The target was a DUF6301 family protein from Corynebacterium.

Target sequence: MTTLNTVAKEQLCPLVTLLRDAPKPIPFEEFPALYEQLNWEKNRRRGGFTNYDINLPLAAVNEMRGELSRFNARVSDTIKERGAATQAAVRAAFPEVKQSITECIGFAPTGTPLYEEGADWDLDDGSVIRLAVGENVLEFMFMSKMIADLERYERRTGDRPRPSDGRE

Starting nanobody, numbered sequentially along the chain: QVQLQESGGGLVQAGGSLRLSCAASGSTFSINSMGWYRQAPGKEREFVAGISWDGGTNYADSVKGRFTISRDNDTVYLQMNSLKPEDTAVYYCAASRWLDYWDEDYVGYWGQGTQVTVSS

In silico complex, binder last:
Amino acid sequence: MTTLNTVAKEQLCPLVTLLRDAPKPIPFEEFPALYEQLNWEKNRRRGGFTNYDINLPLAAVNEMRGELSRFNARVSDTIKERGAATQAAVRAAFPEVKQSITECIGFAPTGTPLYEEGADWDLDDGSVIRLAVGENVLEFMFMSKMIADLERYERRTGDRPRPSDGRE
Amino acid sequence: QVQLQESGGGLVQAGGSLRLSCAASGSTFSINSMGWYRQAPGKEREFVAGISWDGGTNYADSVKGRFTISRDNDTVYLQMNSLKPEDTAVYYCAASRWLDYWDEDYVGYWGQGTQVTVSS
């Protein structure tokens, strides 16, 4: 039985509730203060390390038009080898973390990602919290309303928008 | 989830040029950087060049001044000039959800690879 190490609920809840409750839009310049509140270390212009007990505790952010457009963190160990066995191990770890986020956030997932395996929690302000089954790791993602609306548009129309502003 | 398709590899004489392309499809809104790695026979895979969606670029020292990475929407190009036999390798397109990540550990998606052979 392969047991991929994952971040526990009590470490996830501060992250989930901070992002759920933050007034939106969140200014990009606030991300270092968010890291400080979480006891995370900023060590890059757009990211750093979490305090999570996992083998590669990466965190990253993105900016669009002065807003914090993405706020991401790894929430499991990262498996070095790629392939079907790795994917299966990550997928097997997904339900426990999904349940933890559901309990932290206070409601069940509202949807799934368009192009990847995972769960989405749509917040009342239009932003999205996502847990994704990555190629070799579970990834937590916060997406601003602006970014989430691009995917909502594509799902509704089948027309892939040009996201230059969302990827400055 | 994300599919990466390389093209443009082939055989070229030393001193020549090639242009590699990598088109991303699928959940491309989650991609914030793309780049190229290469692997020569009997060697470990090494970073070549990367571009993040905020416009930042980075190059391995061995290719600086000869290779140029660029982006057009979800397609990334590697212009390789002044090619040397040492550039012979399989070139892999790579994509990441993270900006400014030029370390293989941050790669989320890999292409199948395209062979570049530089004859002397």

All structures and changes in binding described here were predicted by computation, and none was confirmed by measurement.

The first variant changed the nanobody's Phe29 to Trp in CDR1, Asp54 to Glu in CDR2 and Leu99 to Tyr in CDR3. Predicted affinity was about the same, so the starting design remained the baseline. Unlike the start, which could not be placed reliably on the target, this variant had identifiable contacts. Trp29 lay against the target's Tyr115 and Glu151, Glu54 formed a salt bridge with its Arg46, and Tyr99 met its Asn62 and Arg70. Why these brought no gain was unclear.

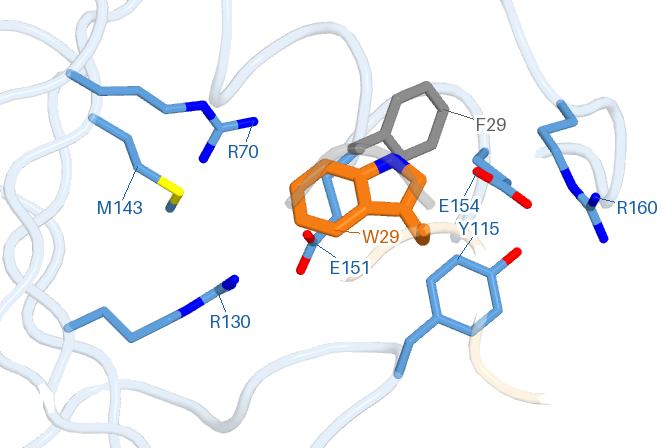
Phe29 to Trp near target Tyr115 and Glu151, with the old side chain in gray, the new one in orange and target residues in blue. Each close-up shows one of several predicted models, with close polar atoms joined by dashes; the text counts only contacts that most of the models share.

Changing Thr28 to Asp and Asn32 to Gln in CDR1, together with Trp53 to Glu in CDR2, was predicted to be tolerated but brought no benefit. Neither design had a dependable pose from which to compare contacts, and the baseline stayed.

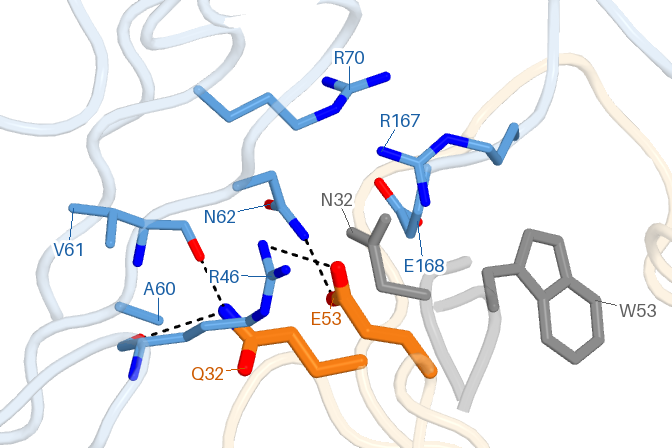
Trp53 to Glu and Asn32 to Gln, with target Arg46, Asn62 and Arg70.

Ser30 to Tyr, in CDR1, was predicted to boost binding and became the baseline. The nanobody now took a defined position, with the new ring against the target's Tyr115, Glu116 and Glu151. The tyrosine also hydrogen-bonded to target Arg130, Glu151 and the backbone of Leu114 and Tyr115. It probably helped by offering a broad packing surface and carrying a hydroxyl farther than serine could.

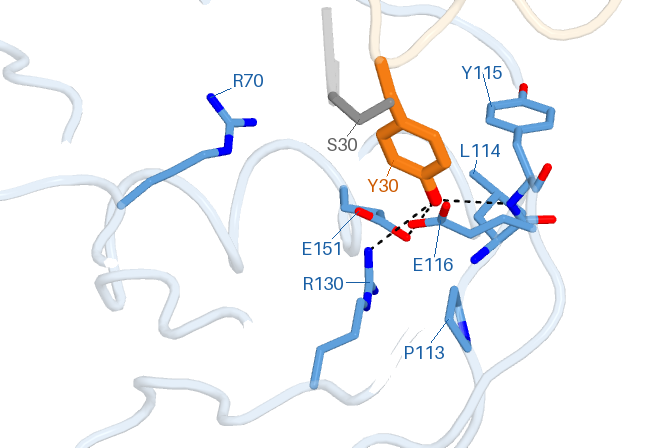
Ser30 to Tyr among target Tyr115, Glu116, Arg130 and Glu151.

Tyr106 to Ala, in CDR3, lowered predicted affinity and was dropped. The tyrosine had rested on the target's Arg44 and Leu58, and without it the pose became uncertain. A methyl group was presumably too small to cover that surface.

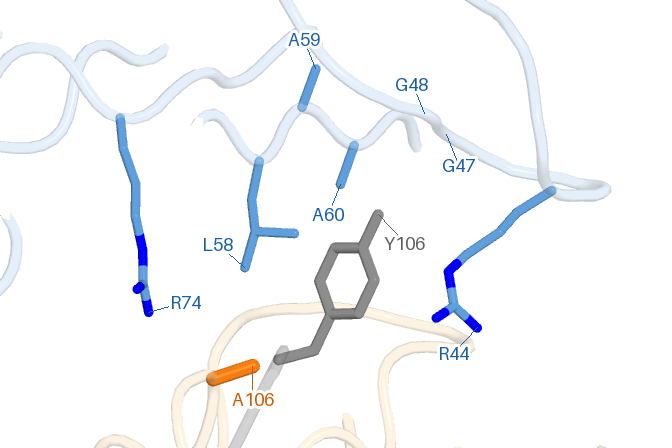
Tyr106 to Ala beside target Arg44 and Leu58.

At the end of CDR3, Tyr109 to Phe was predicted to diminish binding, so tyrosine stayed. Either ring packed against the target's Glu135, but the binder's Tyr30 lost contact with target Leu114 and Glu151. Removing the hydroxyl may have altered how the nanobody sat, though the local contacts did not show how.

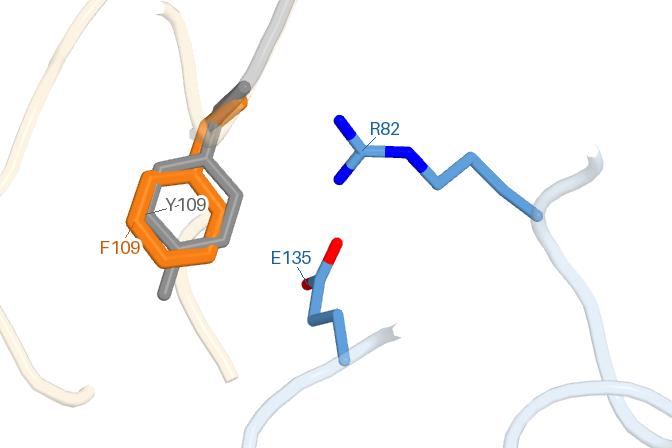
Tyr109 to Phe with target Arg82 and Glu135.

Asp100 to Glu, in CDR3, was predicted to be advantageous and was carried forward. Aspartate had only leaned on the target's Arg46, whereas glutamate formed salt bridges with both Arg45 and Arg46. The extra methylene likely let the same negative charge reach this basic loop. Nearby, the binder's Tyr101 gained a hydrogen bond to the Arg46 backbone, while its Leu99 lost contact with that arginine.

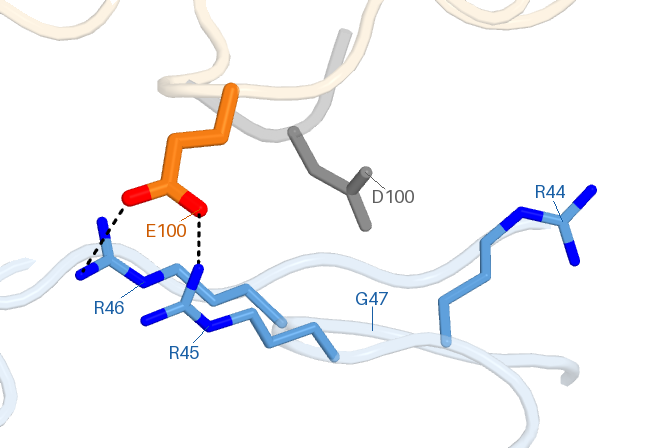
Asp100 to Glu beside target Arg44, Arg45 and Arg46.

The same substitution farther along CDR3, Asp105 to Glu, was predicted to be severely damaging and was rejected. Aspartate had touched the target's Leu56 and made a backbone hydrogen bond to its Arg74, but the variant had no reliable placement. The longer side chain may have fitted poorly in this baseline, although no structure could establish that.

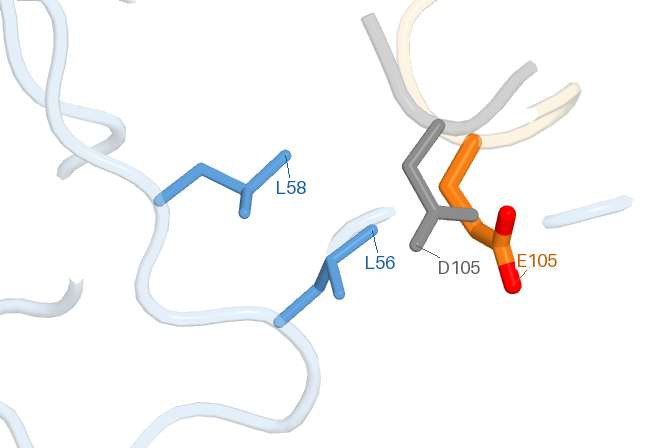
Asp105 to Glu near target Leu56 and Leu58.

The next variant combined Ser27 to Val and Thr28 to Asp in CDR1, Gly55 to His in CDR2 and Glu100 to Val in CDR3. Predicted affinity was far lower, and none was kept. In the baseline, Ser27 had hydrogen-bonded to the target's Tyr115 backbone, Thr28 had bonded to its Arg160, and Glu100 had paired with its Arg45 and Arg46. Gly55 had no lasting partner. The variant lacked a trustworthy pose. Losing those polar side chains was a plausible cause, but no single substitution could be blamed.

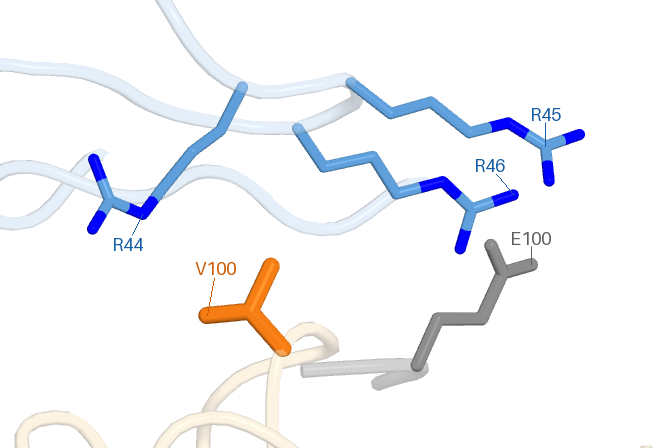
Glu100 to Val near target Arg44, Arg45 and Arg46, with the variant laid onto the earlier design's pose.

Asn32 to Asp in CDR1 and Trp98 to Tyr in CDR3 were together predicted to boost binding, and both entered the baseline. Asn32 had only grazed the target's Asn62 and Arg70, while aspartate hydrogen-bonded to the first and formed a salt bridge with the second. Tyr98 kept tryptophan's packing against target Ala60 and Asn72, extended it to Leu58, Ala59 and Arg74, and hydrogen-bonded to Glu139. The pose also shifted: the backbones of binder Phe29 and Tyr30 now bonded to target Arg70, and Phe29 left target Tyr115 and Glu154. Either new polar pairing, or the shift itself, could have supplied the gain.

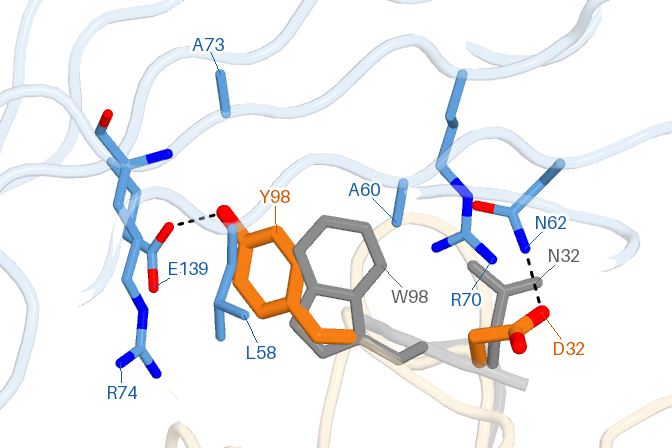
Trp98 to Tyr and Asn32 to Asp with target Asn62, Arg70 and Glu139, the old binder laid onto the new pose.

With Gly26 to Ala and Ile31 to Met in CDR1, plus Gly108 to Asp in CDR3, predicted affinity was higher and the set was adopted. Ala26 packed against the target's Tyr115, which glycine had scarcely reached. Met31 replaced a faint contact with backbone hydrogen bonds to target Asn62 and Arg70. Where Gly108 had made a backbone bond to target Arg82, aspartate formed a salt bridge with Arg74, though close to the negative Glu139. Together, the gains apparently outweighed that repulsion.

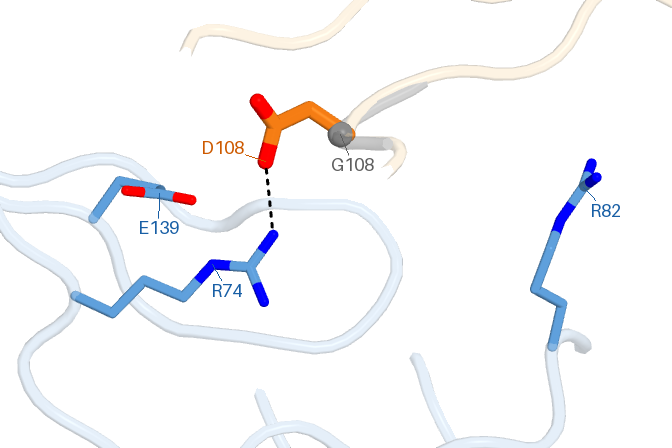
Gly108 to Asp among target Arg74, Arg82 and Glu139.

Ala26 to Asn and Tyr30 to Asp in CDR1, with Glu100 to Tyr and Asp105 to Glu in CDR3, were predicted to diminish binding and were discarded. Position 30 traded a ring against the target's Pro163 for an acid that touched its Arg70 but sat near its Glu116, a possible source of repulsion. Asn26 and Tyr100 still packed against target Tyr115 and Arg45, respectively. Glu105 kept the backbone bond to target Arg74, so glutamate there did not always unsettle the pose.

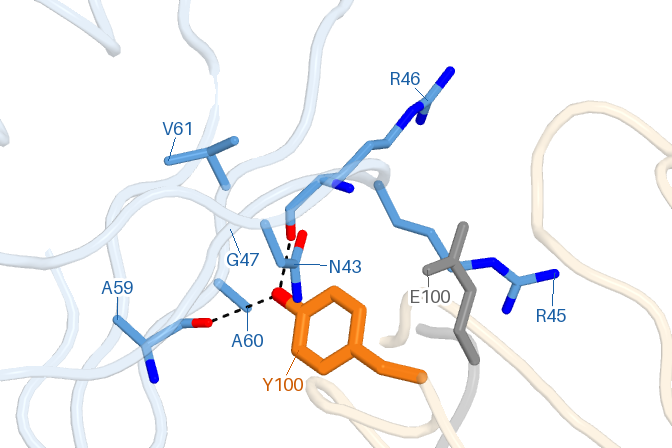
Glu100 to Tyr beside target Arg45 and Arg46.

Another variant reverted Ala26 to Gly and Met31 to Ile, while changing Asp54 to Lys in CDR2 and Tyr106 to Phe in CDR3. Predicted affinity fell sharply, and the baseline stood. Gly26 hardly reached the target's Tyr115, and Ile31 exchanged backbone bonds to its Asn62 and Arg70 for a bond to Arg167. Lys54 brought a positive charge near target Arg46. Phe106 held on to target Leu58 but lost Leu56 and the backbone bond to Arg74. Any of these could have contributed.

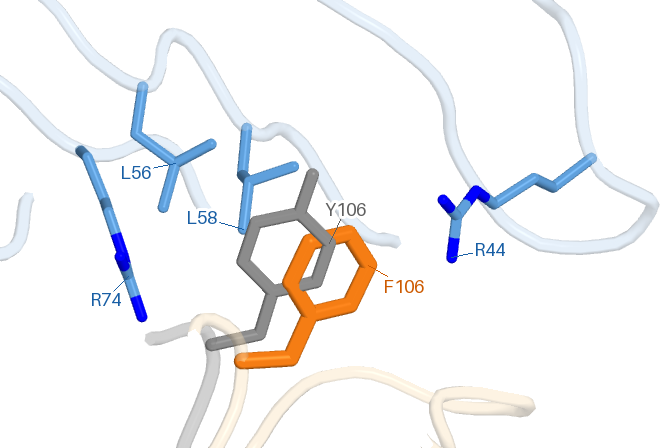
Tyr106 to Phe with target Leu56, Leu58 and Arg74.

On its own, Tyr98 to Asn in CDR3 was predicted to be damaging and was not kept. Asparagine still touched the target's Leu58 and Ala60, but lost its Ala59 and Arg74 and the hydrogen bond to Glu139. A small polar group apparently could not replace the ring's breadth and reach.

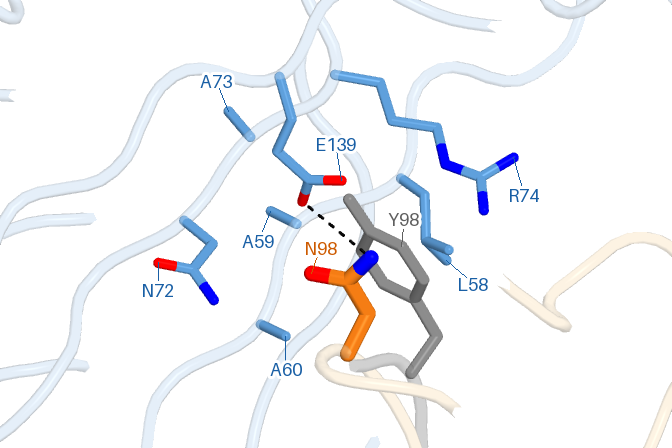
Tyr98 to Asn among target Leu58, Ala60, Arg74 and Glu139.

Thr28 to Ile and Met31 to Ile in CDR1, Ser52 to Thr in CDR2 and Arg97 to Phe in CDR3 were jointly predicted to be advantageous, giving a new baseline. Arg97 had formed a salt bridge with the target's Glu116 but sat near its positive Arg70. Phenylalanine packed against target Glu139 and Met141 without that conflict. Ile28 settled against target Pro163, where threonine had made only glancing contacts elsewhere. Ile31 gave up the backbone bonds of Met31, and Thr52, like serine, had no steady partner. Better nonpolar packing and less repulsion may explain the result, but the individual effects were not separated.

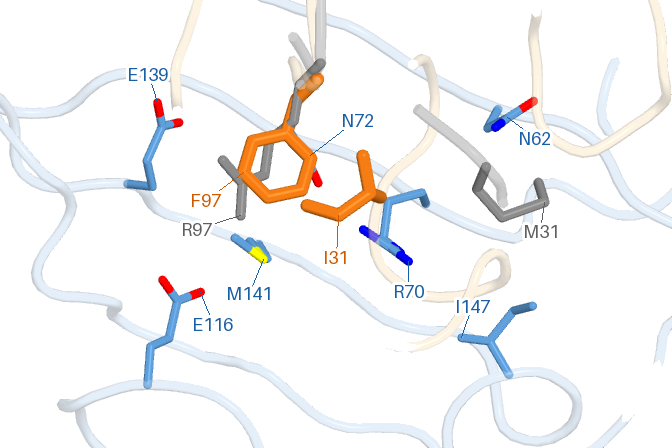
Arg97 to Phe and Met31 to Ile with target Arg70, Glu116, Glu139 and Met141.

Pairing Asp32 to Trp in CDR1 with Tyr98 to Ile in CDR3 was predicted to diminish binding greatly, and both were rejected. Despite its size, Trp32 only brushed the target, losing the bonds to its Asn62 and Arg70. Ile98 retained contact with target Leu58 and Ala60 but lost the hydrogen bonds to Glu139 and the Arg74 backbone. Hydrophobic bulk seemed a poor replacement for matched polar groups.

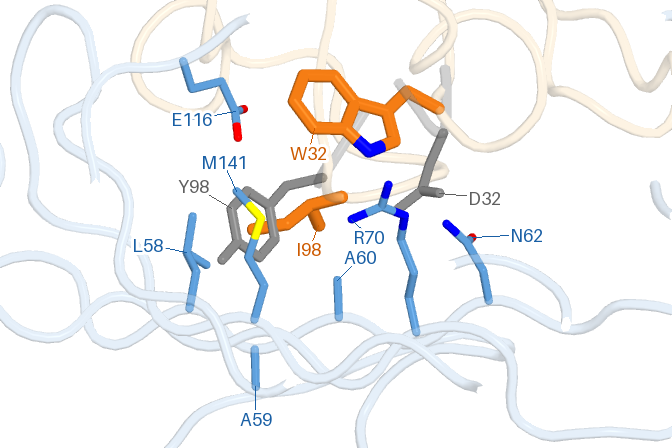
Tyr98 to Ile and Asp32 to Trp with target Leu58, Ala60, Asn62 and Arg70.

Phe29 to Leu, in CDR1, gave lower predicted affinity, so phenylalanine stayed. Its ring had nestled among the target's Met64, Ile147, Leu150, Pro161, Arg162 and Pro163. Leucine kept the backbone bond to target Arg70 but packed only against Leu150, suggesting that it was too small to fill this largely nonpolar pocket.

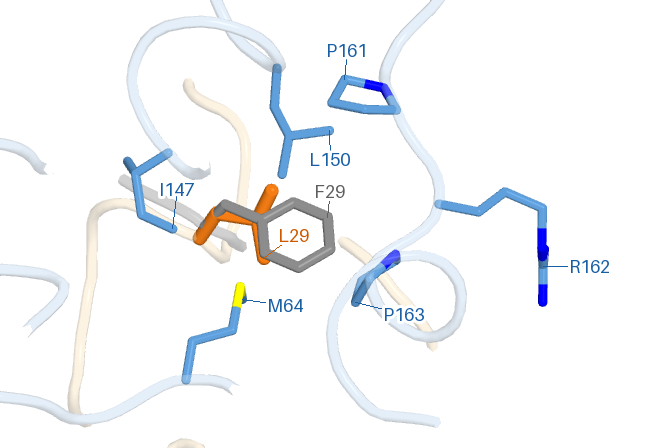
Phe29 to Leu among target Met64, Ile147, Leu150 and Pro163.

In the same loop, Ser27 to Asn was predicted to be damaging and was set aside. Serine had fitted against the target's Tyr115 and Arg160, making a backbone hydrogen bond to Tyr115. Asparagine made only faint contacts, and the binder's Phe29 lost touch with target Pro161. The larger side chain may have nudged the loop out of place.

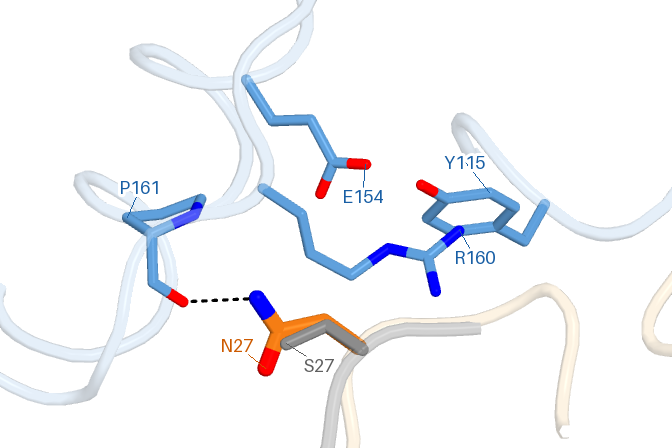
Ser27 to Asn near target Tyr115, Glu154 and Arg160.

Phe97 to Tyr and Asp108 to Thr, both in CDR3, were predicted to diminish binding, leaving the baseline unchanged. Tyr97 preserved the ring's packing and added a hydrogen bond to the target's Glu116. Thr108 kept a backbone bond to target Arg82 and removed the like charge near Glu139, but lost the salt bridge to Arg74. That loss may have outweighed the gains, although CDR1 also lost contacts with target Tyr115, Arg160 and Pro163, and neither substitution was tested alone.

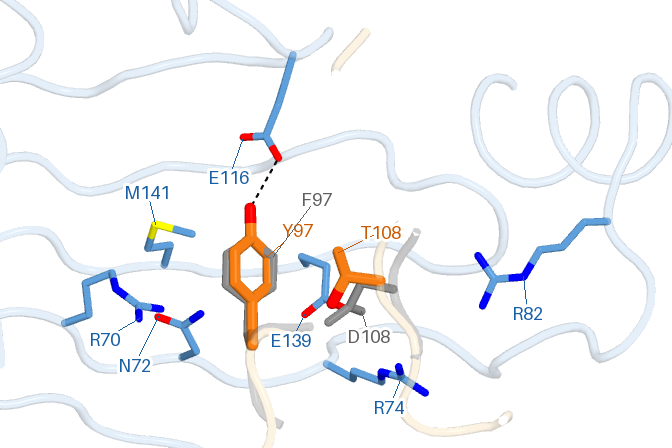
Phe97 to Tyr and Asp108 to Thr with target Arg74, Arg82, Glu116 and Glu139.

The best design carried Gly26 to Ala, Thr28 to Ile, Ser30 to Tyr, Asn32 to Asp, Ser52 to Thr, Arg97 to Phe, Trp98 to Tyr, Asp100 to Glu and Gly108 to Asp. Its predicted affinity was far higher than that of the start, and its interface was modelled with confidence.

Final sequence: QVQLQESGGGLVQAGGSLRLSCAASASIFYIDSMGWYRQAPGKEREFVAGITWDGGTNYADSVKGRFTISRDNDTVYLQMNSLKPEDTAVYYCAASFYLEYWDEDYVDYWGQGTQVTVSS

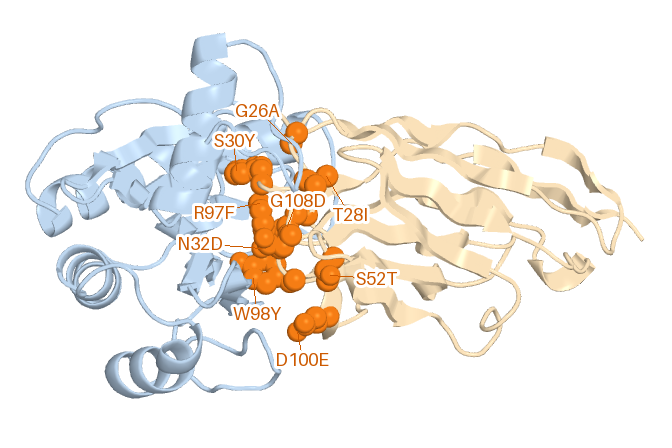
The final complex, with the target in pale blue, the binder in pale orange and the side chains that differ from the start as orange spheres.

Against this target, the predictions favored an interface carried by CDR1 and CDR3, built from aromatic rings and well-placed acids. Among the binder's rings, Phe29 filled the pocket around target Met64 and Leu150, and Tyr30 lay against target Tyr115 and Glu116. Tyr98 spanned the target surface from Leu58 to Glu139, and Tyr106 covered its Leu56 and Leu58. Binder position 109 did better with tyrosine than phenylalanine, and position 27 with serine than asparagine.

The favored acids faced target arginines: Asp32 met Arg70, Glu100 met Arg45, and Asp108 met Arg74. Only the gain from Glu100 was isolated. The other acids, like the nonpolar Ala26, Ile28 and Phe97, were supported as parts of combinations.

The predictions argued against shrinking the binder's rings at 29, 98 and 106 or lengthening its Asp105. Less directly, they also argued against removing the paired acids or placing like charges beside the target's Arg46, Arg70 or Glu116.